The starting design is a 94-residue minibinder that lays its third helix across a glycoside hydrolase family 95-like protein from an unclassified Flavobacterium, while its first strand pairs with a target strand. All structures and binding effects described here come from a prediction model, not from laboratory tests.

The target sequence is: MLLQSNGNNSVIRFLPALPTNTDWSEGNVKGIRARNGFEVNFDWDNHKLTKAEIISKTGTECYVNLPEGMNVYDANDKKVNVKSAGIDIVMFPTQKGIKYEIK

The binder starts as: EHVRLEITIPGMPPEVKAAFRPFIEALKELMANEEDYSEERFKKFEAAADSAIKQIQNLPISEDEKQFYISLIEMLRNFMISAYESYKAENANQ

Predicted starting complex, target first:
Amino acid sequence: MLLQSNGNNSVIRFLPALPTNTDWSEGNVKGIRARNGFEVNFDWDNHKLTKAEIISKTGTECYVNLPEGMNVYDANDKKVNVKSAGIDIVMFPTQKGIKYEIK
Amino acid sequence: EHVRLEITIPGMPPEVKAAFRPFIEALKELMANEEDYSEERFKKFEAAADSAIKQIQNLPISEDEKQFYISLIEMLRNFMISAYESYKAENANQ
Repeated sequence: MLLQSNGNNSVIRFLPALPTNTDWSEGNVKGIRARNGFEVNFDWDNHKLTKAEIISKTGTECYVNLPEGMNVYDANDKKVNVKSAGIDIVMFPTQKGIKYEIK
Repeated sequence: EHVRLEITIPGMPPEVKAAFRPFIEALKELMANEEDYSEERFKKFEAAADSAIKQIQNLPISEDEKQFYISLIEMLRNFMISAYESYKAENANQ
């Protein structure tokens, strides 16, 4: 029986690899497809993630690298209880068709 | 029907935008065919990413600017790698 690998490709990661630029990098990406049927929108300013939206197309568990000081919120703007799944990685269940925000 | 990918970077210089354009086109093409994540199609996307990175490395812009734009390409590549690996795992059922 093999152990299942949870390599970096199974985790939704934002901007952790971006350089430390200061006041001249801002932008957004809308509609990028991620693993397991997730669609992602995200915004950054000053090389830091400022907001992300994760849309669950299939209702699977979401693994995401959650930036320090940010939280996951459901469609009713209620904080989602997340489970630690590694260093700065959290997991939370999702419902099909529901958008979650990281802010 | 259509790909809704939008990438907006107001401060992107024209020469960087030109280097990005083929990569963005390849990214959109890959996403438009998500039900056919073939190895051949994914390899074309990866080649487009490598080409864009090389072009940016040769531009007359600061090293901080190069690193920012290259890191952005790498982050977008990692999103598609994750999607492709999920697709392969689901379709490796024997």

Binder residues 6 and 8 make backbone hydrogen bonds to target K30 and N28. Along helix 3, binder F68, L72, M75 and F79 cover a hydrophobic surface that includes target L18, W44, F42 and I32. Each round adds mutations to the template, the best binder so far.

What happens in round 1, with L27F/E34M/S82H? Predicted affinity is far lower. In the template, binder L27 in helix 1 rests on target I32, loop residue E34 pairs with target R33, and S82 in helix 3 hydrogen bonds to the backbone of target N9. The variant cannot be placed reliably, so its contacts offer no explanation.

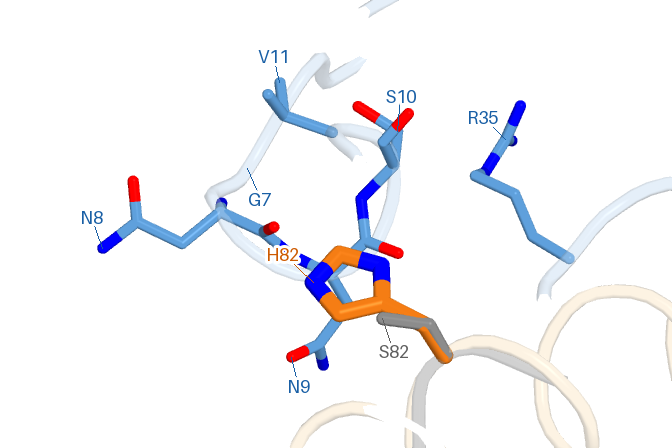
S82H near target N9 and S10, with the variant laid onto the earlier pose, the old side chain gray, the new one orange and target residues blue. Dashes in these pictures mark polar contacts in a single prediction; some don't hold up in repeat predictions, and the text doesn't count them.

How does I9A/E65D/F79L fare in round 2? It is predicted to diminish binding. Binder A9, in a loop, and D65, in helix 3, only graze their former partners, target W44 and W24. L79 keeps target I12 and I32 but loses F14, A34, V40 and F42. The smaller side chains probably leave hydrophobic surface uncovered, though their separate costs are unknown.

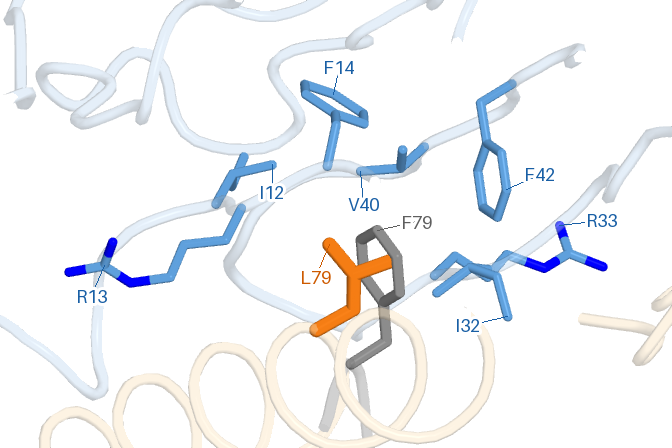
F79L with target I12, F14, I32 and F42.

What does round 3 bring, with T8N/E65R/A83Q? Predicted affinity rises, and this becomes the template. Binder N8 keeps the strand pairing and adds a hydrogen bond to target N28. Q83 in helix 3 still lies against target A34 and now bonds to the backbone of R35, while R65 has no lasting partner. The pose shifts, bringing binder Y87 and E90 against target R35. The added polar contacts may help, but no mutation can be credited alone.

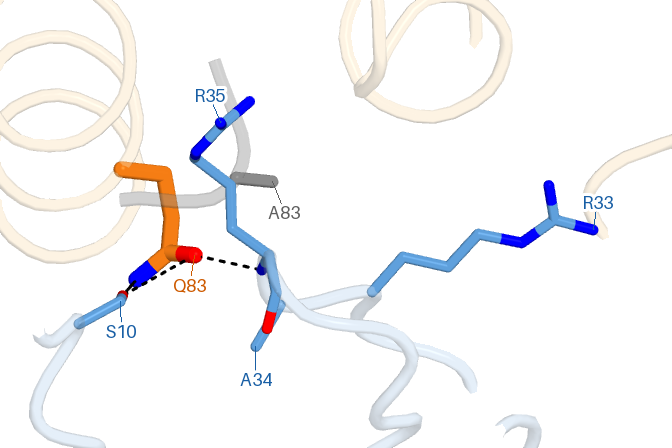
A83Q beside target A34 and R35.

Round 4 reverses a loop charge with E34K: what follows? The predicted effect is strongly negative. Binder E34 lay against target R33 and made a backbone hydrogen bond to R35. Lysine instead puts a positive charge close to R33, so repulsion is the likely cause.

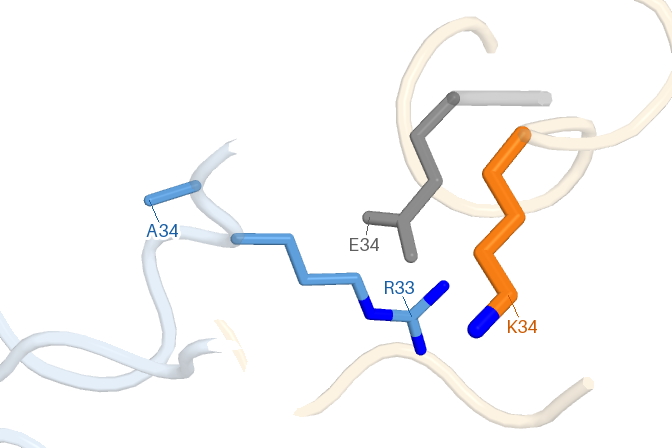
E34K next to target R33 and A34.

And M75Y, in the middle of helix 3, in round 5? This mutation is predicted to boost binding and joins the template. Methionine touched target L15 and F42. Tyrosine keeps both, extends to R13 and F14, and hydrogen bonds to the R13 backbone. A ring with a polar tip seems well suited to a hydrophobic patch bordered by accessible backbone.

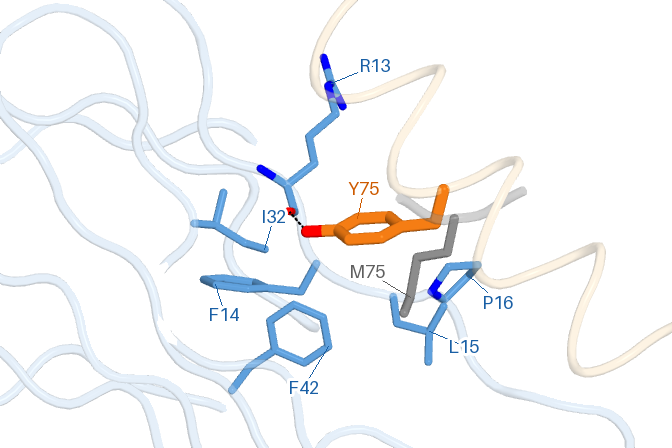
M75Y among target R13, F14, L15 and F42.

What does Y87K, late in helix 3, do in round 6? Predicted affinity falls. The tyrosine lay against target R35, which lysine hardly reaches, and binder L5 also loses target I32. An aromatic ring can stack with arginine, whereas lysine brings a like charge, which plausibly explains the decline.

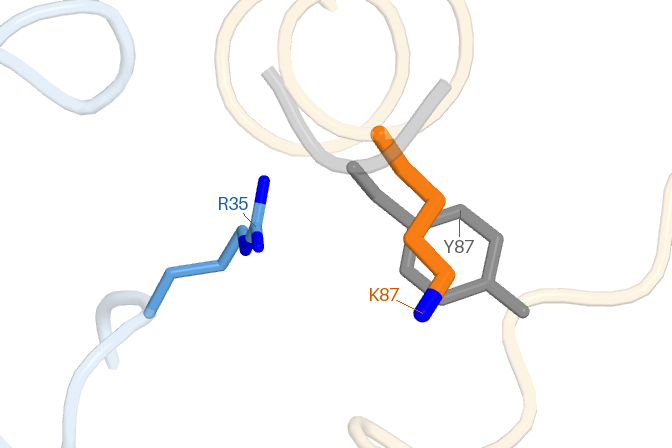
Y87K beside target R35.

Where does R4N/D64G/S82E lead in round 7? Predicted affinity is higher, and all three mutations are carried forward. Binder S82 only brushed target V11, but E82 bonds to its backbone, touches L3 and forms a salt bridge with R13. G64 in helix 3 trades contact with target T22 for a backbone hydrogen bond to D23. Loop position 4 remains peripheral. The new bonds could explain the gain, although their shares cannot be separated.

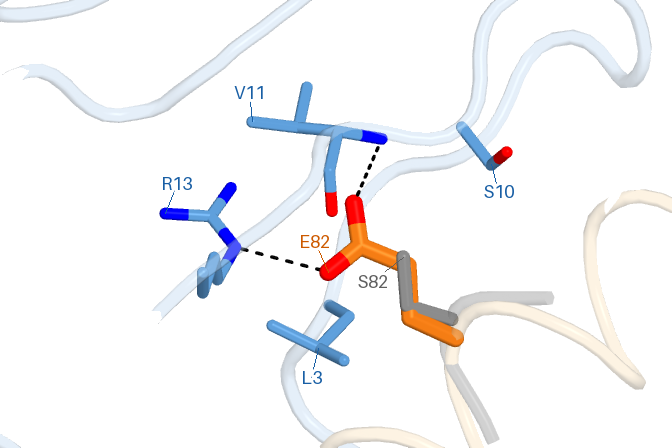
S82E with target L3, V11 and R13.

What comes of E34N/E35Q/Q83L in round 8? Predicted affinity falls sharply. Binder loop residues 34 and 35 give up their salt bridges to target R33 and R35. Leucine at 83 still touches target A34, but its side chain cannot hydrogen bond to the R35 backbone. The pose moves, perhaps because so many polar links disappear together.

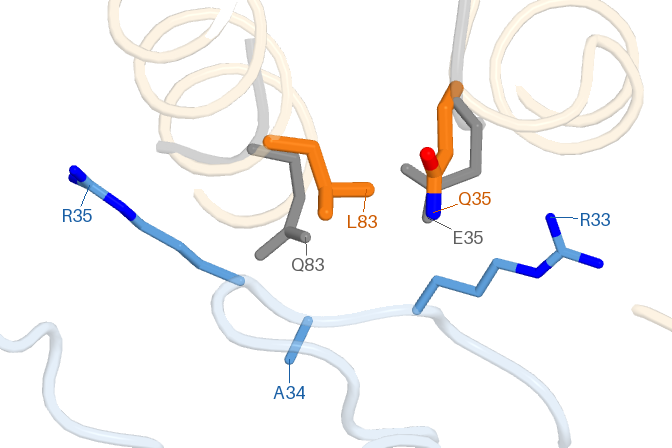
Q83L and E35Q near target R33, A34 and R35, with the old binder laid onto the new pose.

How does round 9 turn out, with I9Y/R65I/F68V? The predicted effect is negative. Binder Y9 only skims target W44, where isoleucine sat snugly, and I65 loses the salt bridge that arginine had come to make with target D23. V68 touches target W24 in place of L18, T22 and W44. Poorer coverage of W44 is one possible cause.

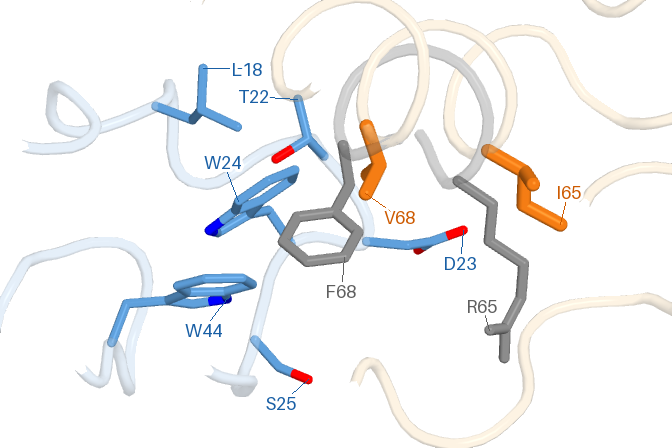
F68V and R65I near target L18, T22, D23, W24 and W44.

What about V3N/I9F/F79N in round 10? The combination is predicted to diminish binding greatly. Binder loop position 3 was already marginal, and F9 keeps contact with target W44. N79, however, largely lets go of target I32 and A34, and the pose shifts. A small polar side chain on this hydrophobic patch is the leading suspect, though it is not tested alone.

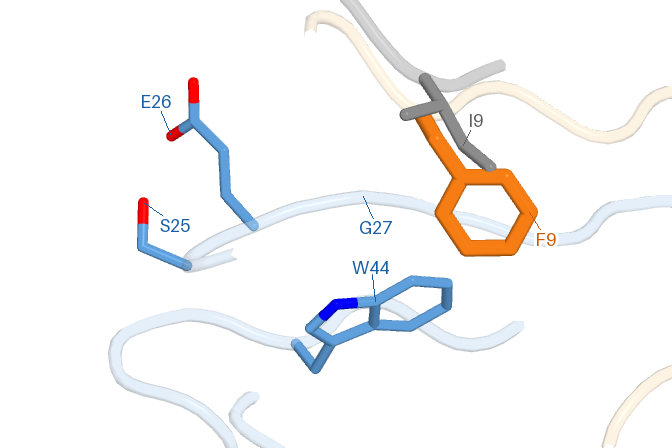
I9F beside target E26, G27 and W44.

Does E34A change the prediction in round 11? Predicted affinity is about the same, and the template stays. Alanine gives up both the packing and the salt bridge with target R33, so these appear dispensable. Compared with round 4, this suggests that lysine's penalty came from adding a positive side chain more than from removing glutamate.

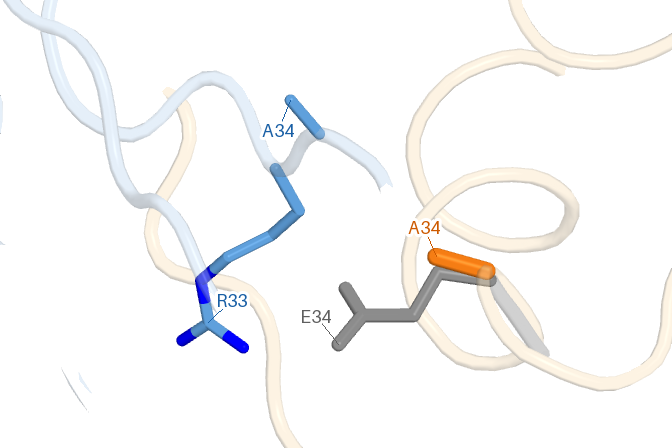
E34A next to target R33 and A34.

What results from P10H/Y37D/Q67Y in round 12? Predicted affinity is lower. Binder loop residue H10 adds backbone hydrogen bonds with target S25 and E26, and Y67 in helix 3 reaches target P19 as well as T22. But loop residue D37 loses the tyrosine's contact with target R35, and binder S86 no longer bonds to that arginine. Losses around R35 may outweigh the additions.

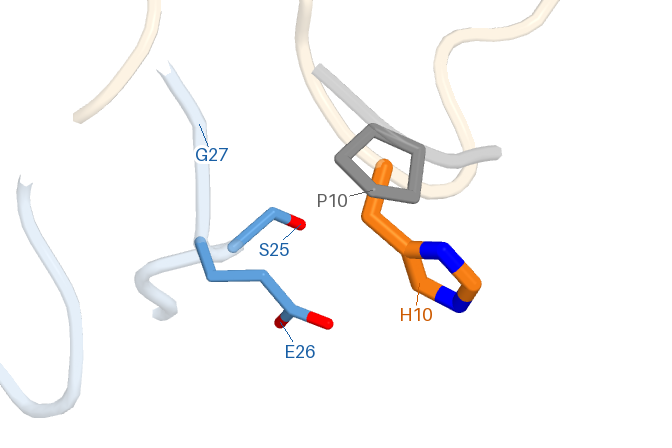
P10H beside target S25, E26 and G27.

In round 13, what is the effect of A89V, near the end of helix 3? Predicted affinity hardly moves, so the mutation is not kept. Alanine grazed target G7, while valine rests on target L3. Elsewhere, binder F68 loses target L18, and binder R65 its salt bridge with target D23. The extra contact at the rim brings no evident net benefit.

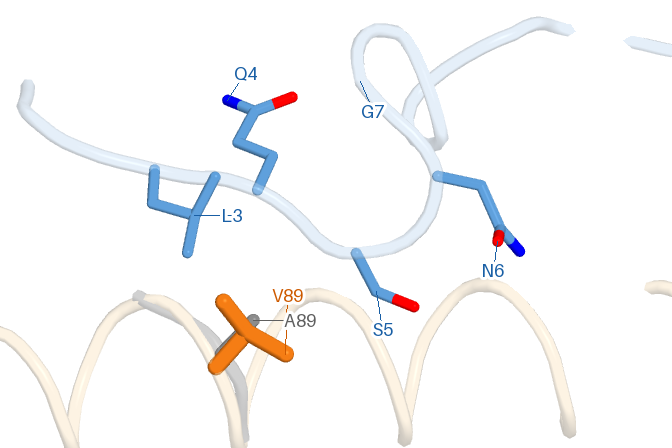
A89V near target L3 and G7.

How does E6A/N8M/Y75W do in round 14? Predicted affinity drops steeply. Binder A6 and M8 preserve the strand's backbone pairing, but M8 loses the additional hydrogen bond to target N28. W75 keeps the tyrosine's partners and adds target I32 and a bond to the F14 backbone, while binder L5 loses I32. The larger ring might displace L5, but the contacts do not clearly account for so large a fall.

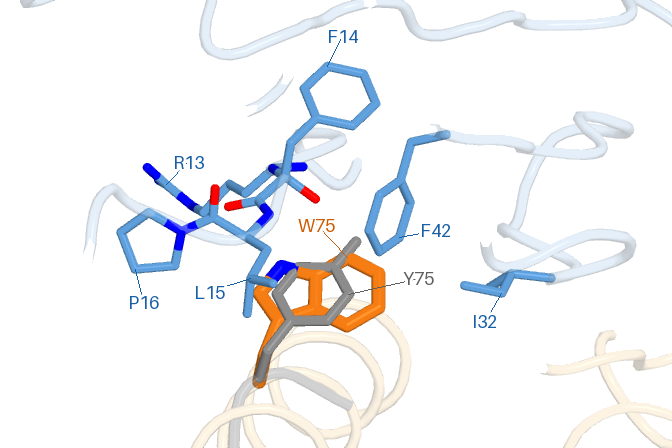
Y75W among target R13, F14, L15, I32 and F42.

Round 15 applies Y75M/Q83A/Y87F to helix 3: with what result? The predicted effect is negative. Binder M75 and A83 lose their hydrogen bonds to the backbones of target R13 and R35, and F87 leaves R35 as the pose shifts. This agrees with the benefit of tyrosine in round 5, although the other two mutations may contribute.

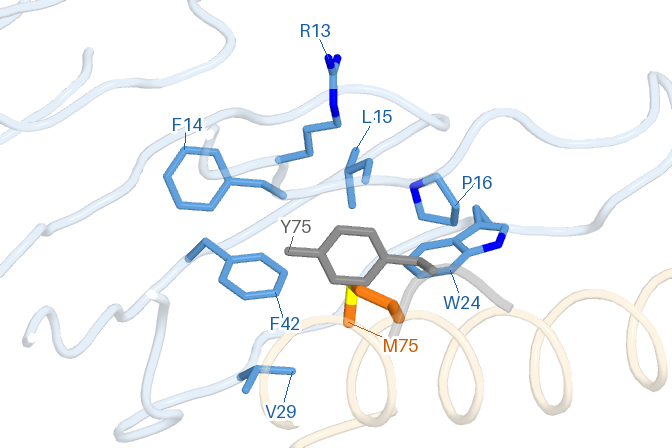
Y75M near target R13, P16, W24 and F42.

What does M31E/F68V/F79I yield in round 16? Predicted affinity is much lower. Binder E31 in helix 1 gains a hydrogen bond to the backbone of target R33 but abandons I32. V68 exchanges target L18, T22 and W44 for P19 and W24, and I79 keeps target I32 but loses A34. The pose changes, probably because hydrophobic packing thins at several places at once.

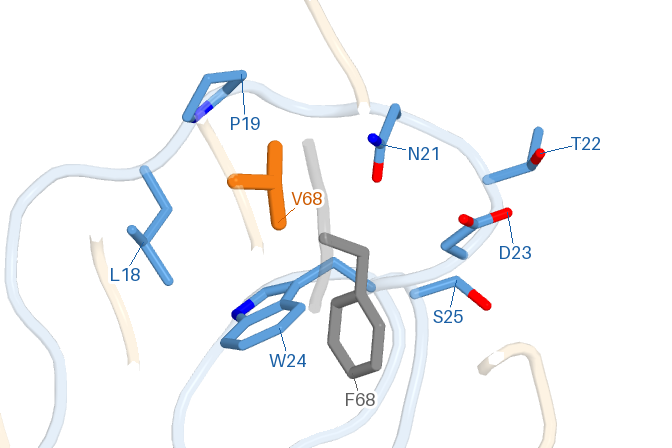
F68V near target L18, P19, T22 and W24.

What happens when round 17 shortens a loop side chain with E35D? Predicted affinity is essentially unchanged, and the template stands. Binder E35 formed a salt bridge with target R35 and a hydrogen bond to the N36 backbone. Aspartate holds neither, suggesting that these contacts add little.

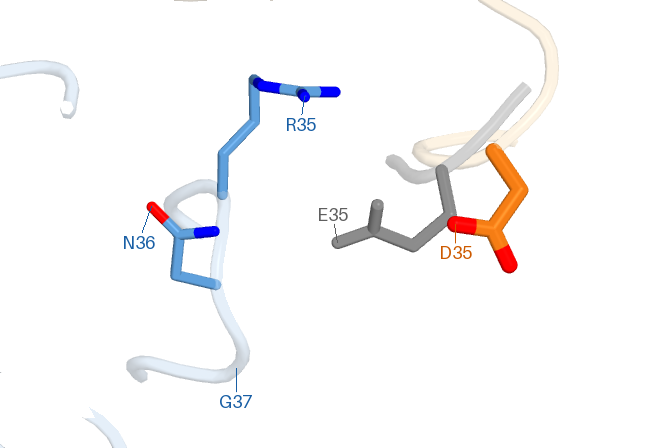
E35D near target R35 and N36.

How does L5N, just before the binder's strand, fare in round 18? It is predicted to diminish binding severely. Leucine lay against target I32, whereas asparagine hydrogen bonds to the backbone of target G31. Binder I7 and Y37 also lose target V29 and R35, respectively. The new bond apparently cannot replace hydrophobic packing that may steady the neighboring strand.

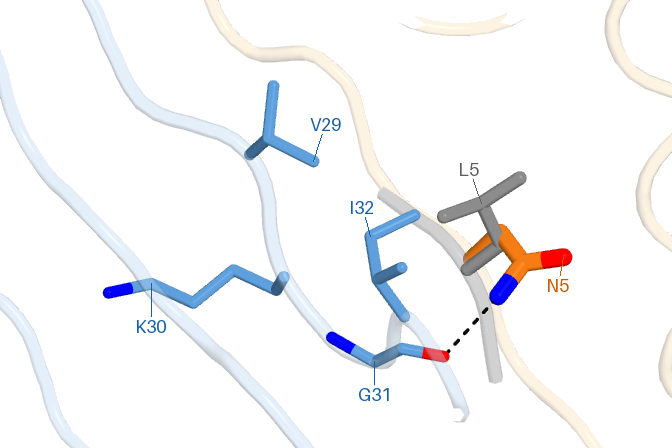
L5N beside target V29, G31 and I32.

And E35Q on its own, in round 19? The predicted effect is neutral, and the mutation is not adopted. Like aspartate, glutamine loses the links to target R35 and N36, so the charge here seems unnecessary. The fall in round 8 therefore more likely involves E34N, Q83L or the combination.

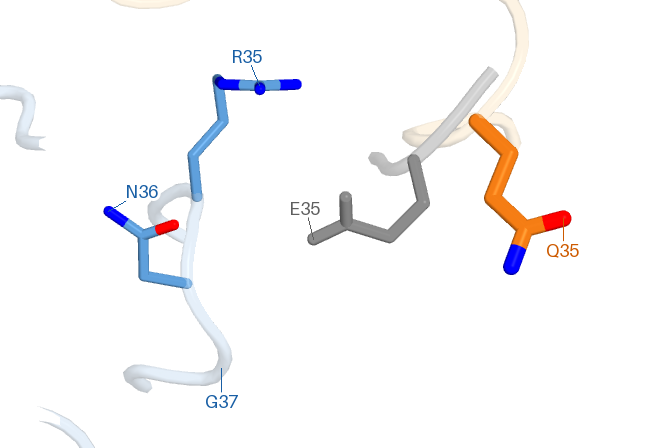
E35Q near target R35 and N36.

The best design is the template from round 7, carrying R4N/T8N/D64G/E65R/M75Y/S82E/A83Q. Its predicted affinity is far higher than that of the start, and its interface is modelled with confidence.

Its sequence is: EHVNLEINIPGMPPEVKAAFRPFIEALKELMANEEDYSEERFKKFEAAADSAIKQIQNLPISEGRKQFYISLIEYLRNFMIEQYESYKAENANQ

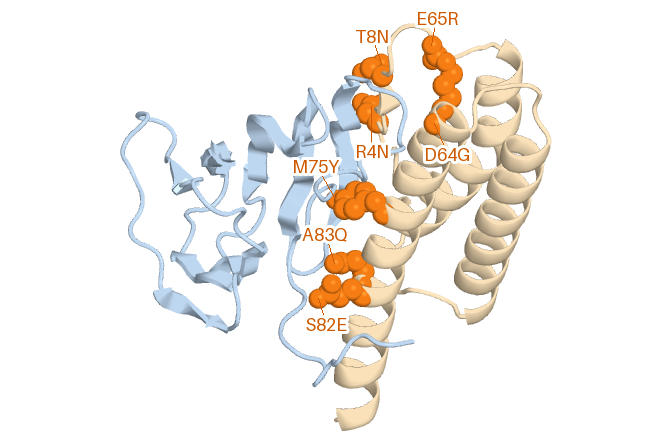
The final complex, with the target pale blue, the binder pale orange and the side chains that differ from the start as orange spheres.

The predictions favor a binder that covers the target's hydrophobic surface and hydrogen bonds along its edges. Single mutations give the clearest evidence, supporting leucine at binder position 5 against target I32, tyrosine at 75 over target F14, L15 and F42 with a bond to the R13 backbone, and tyrosine at 87 against target R35. Combined mutations suggest keeping bulky hydrophobic side chains at binder I9, M31, F68 and F79, facing target W44, L18 and I32.

Around that core, the favored design pairs its strand with target N28 and K30. It also has asparagine at 8 for target N28, glycine at 64 beside target D23, glutamate at 82 for target R13 and glutamine at 83 for the target R35 backbone, each gained as part of a group. The salt bridges from binder positions 34, 35 and 65 appear optional. The predictions argue against lysine next to target R33 or R35, and against trading hydrophobic packing for small or polar side chains, even when a new hydrogen bond appears.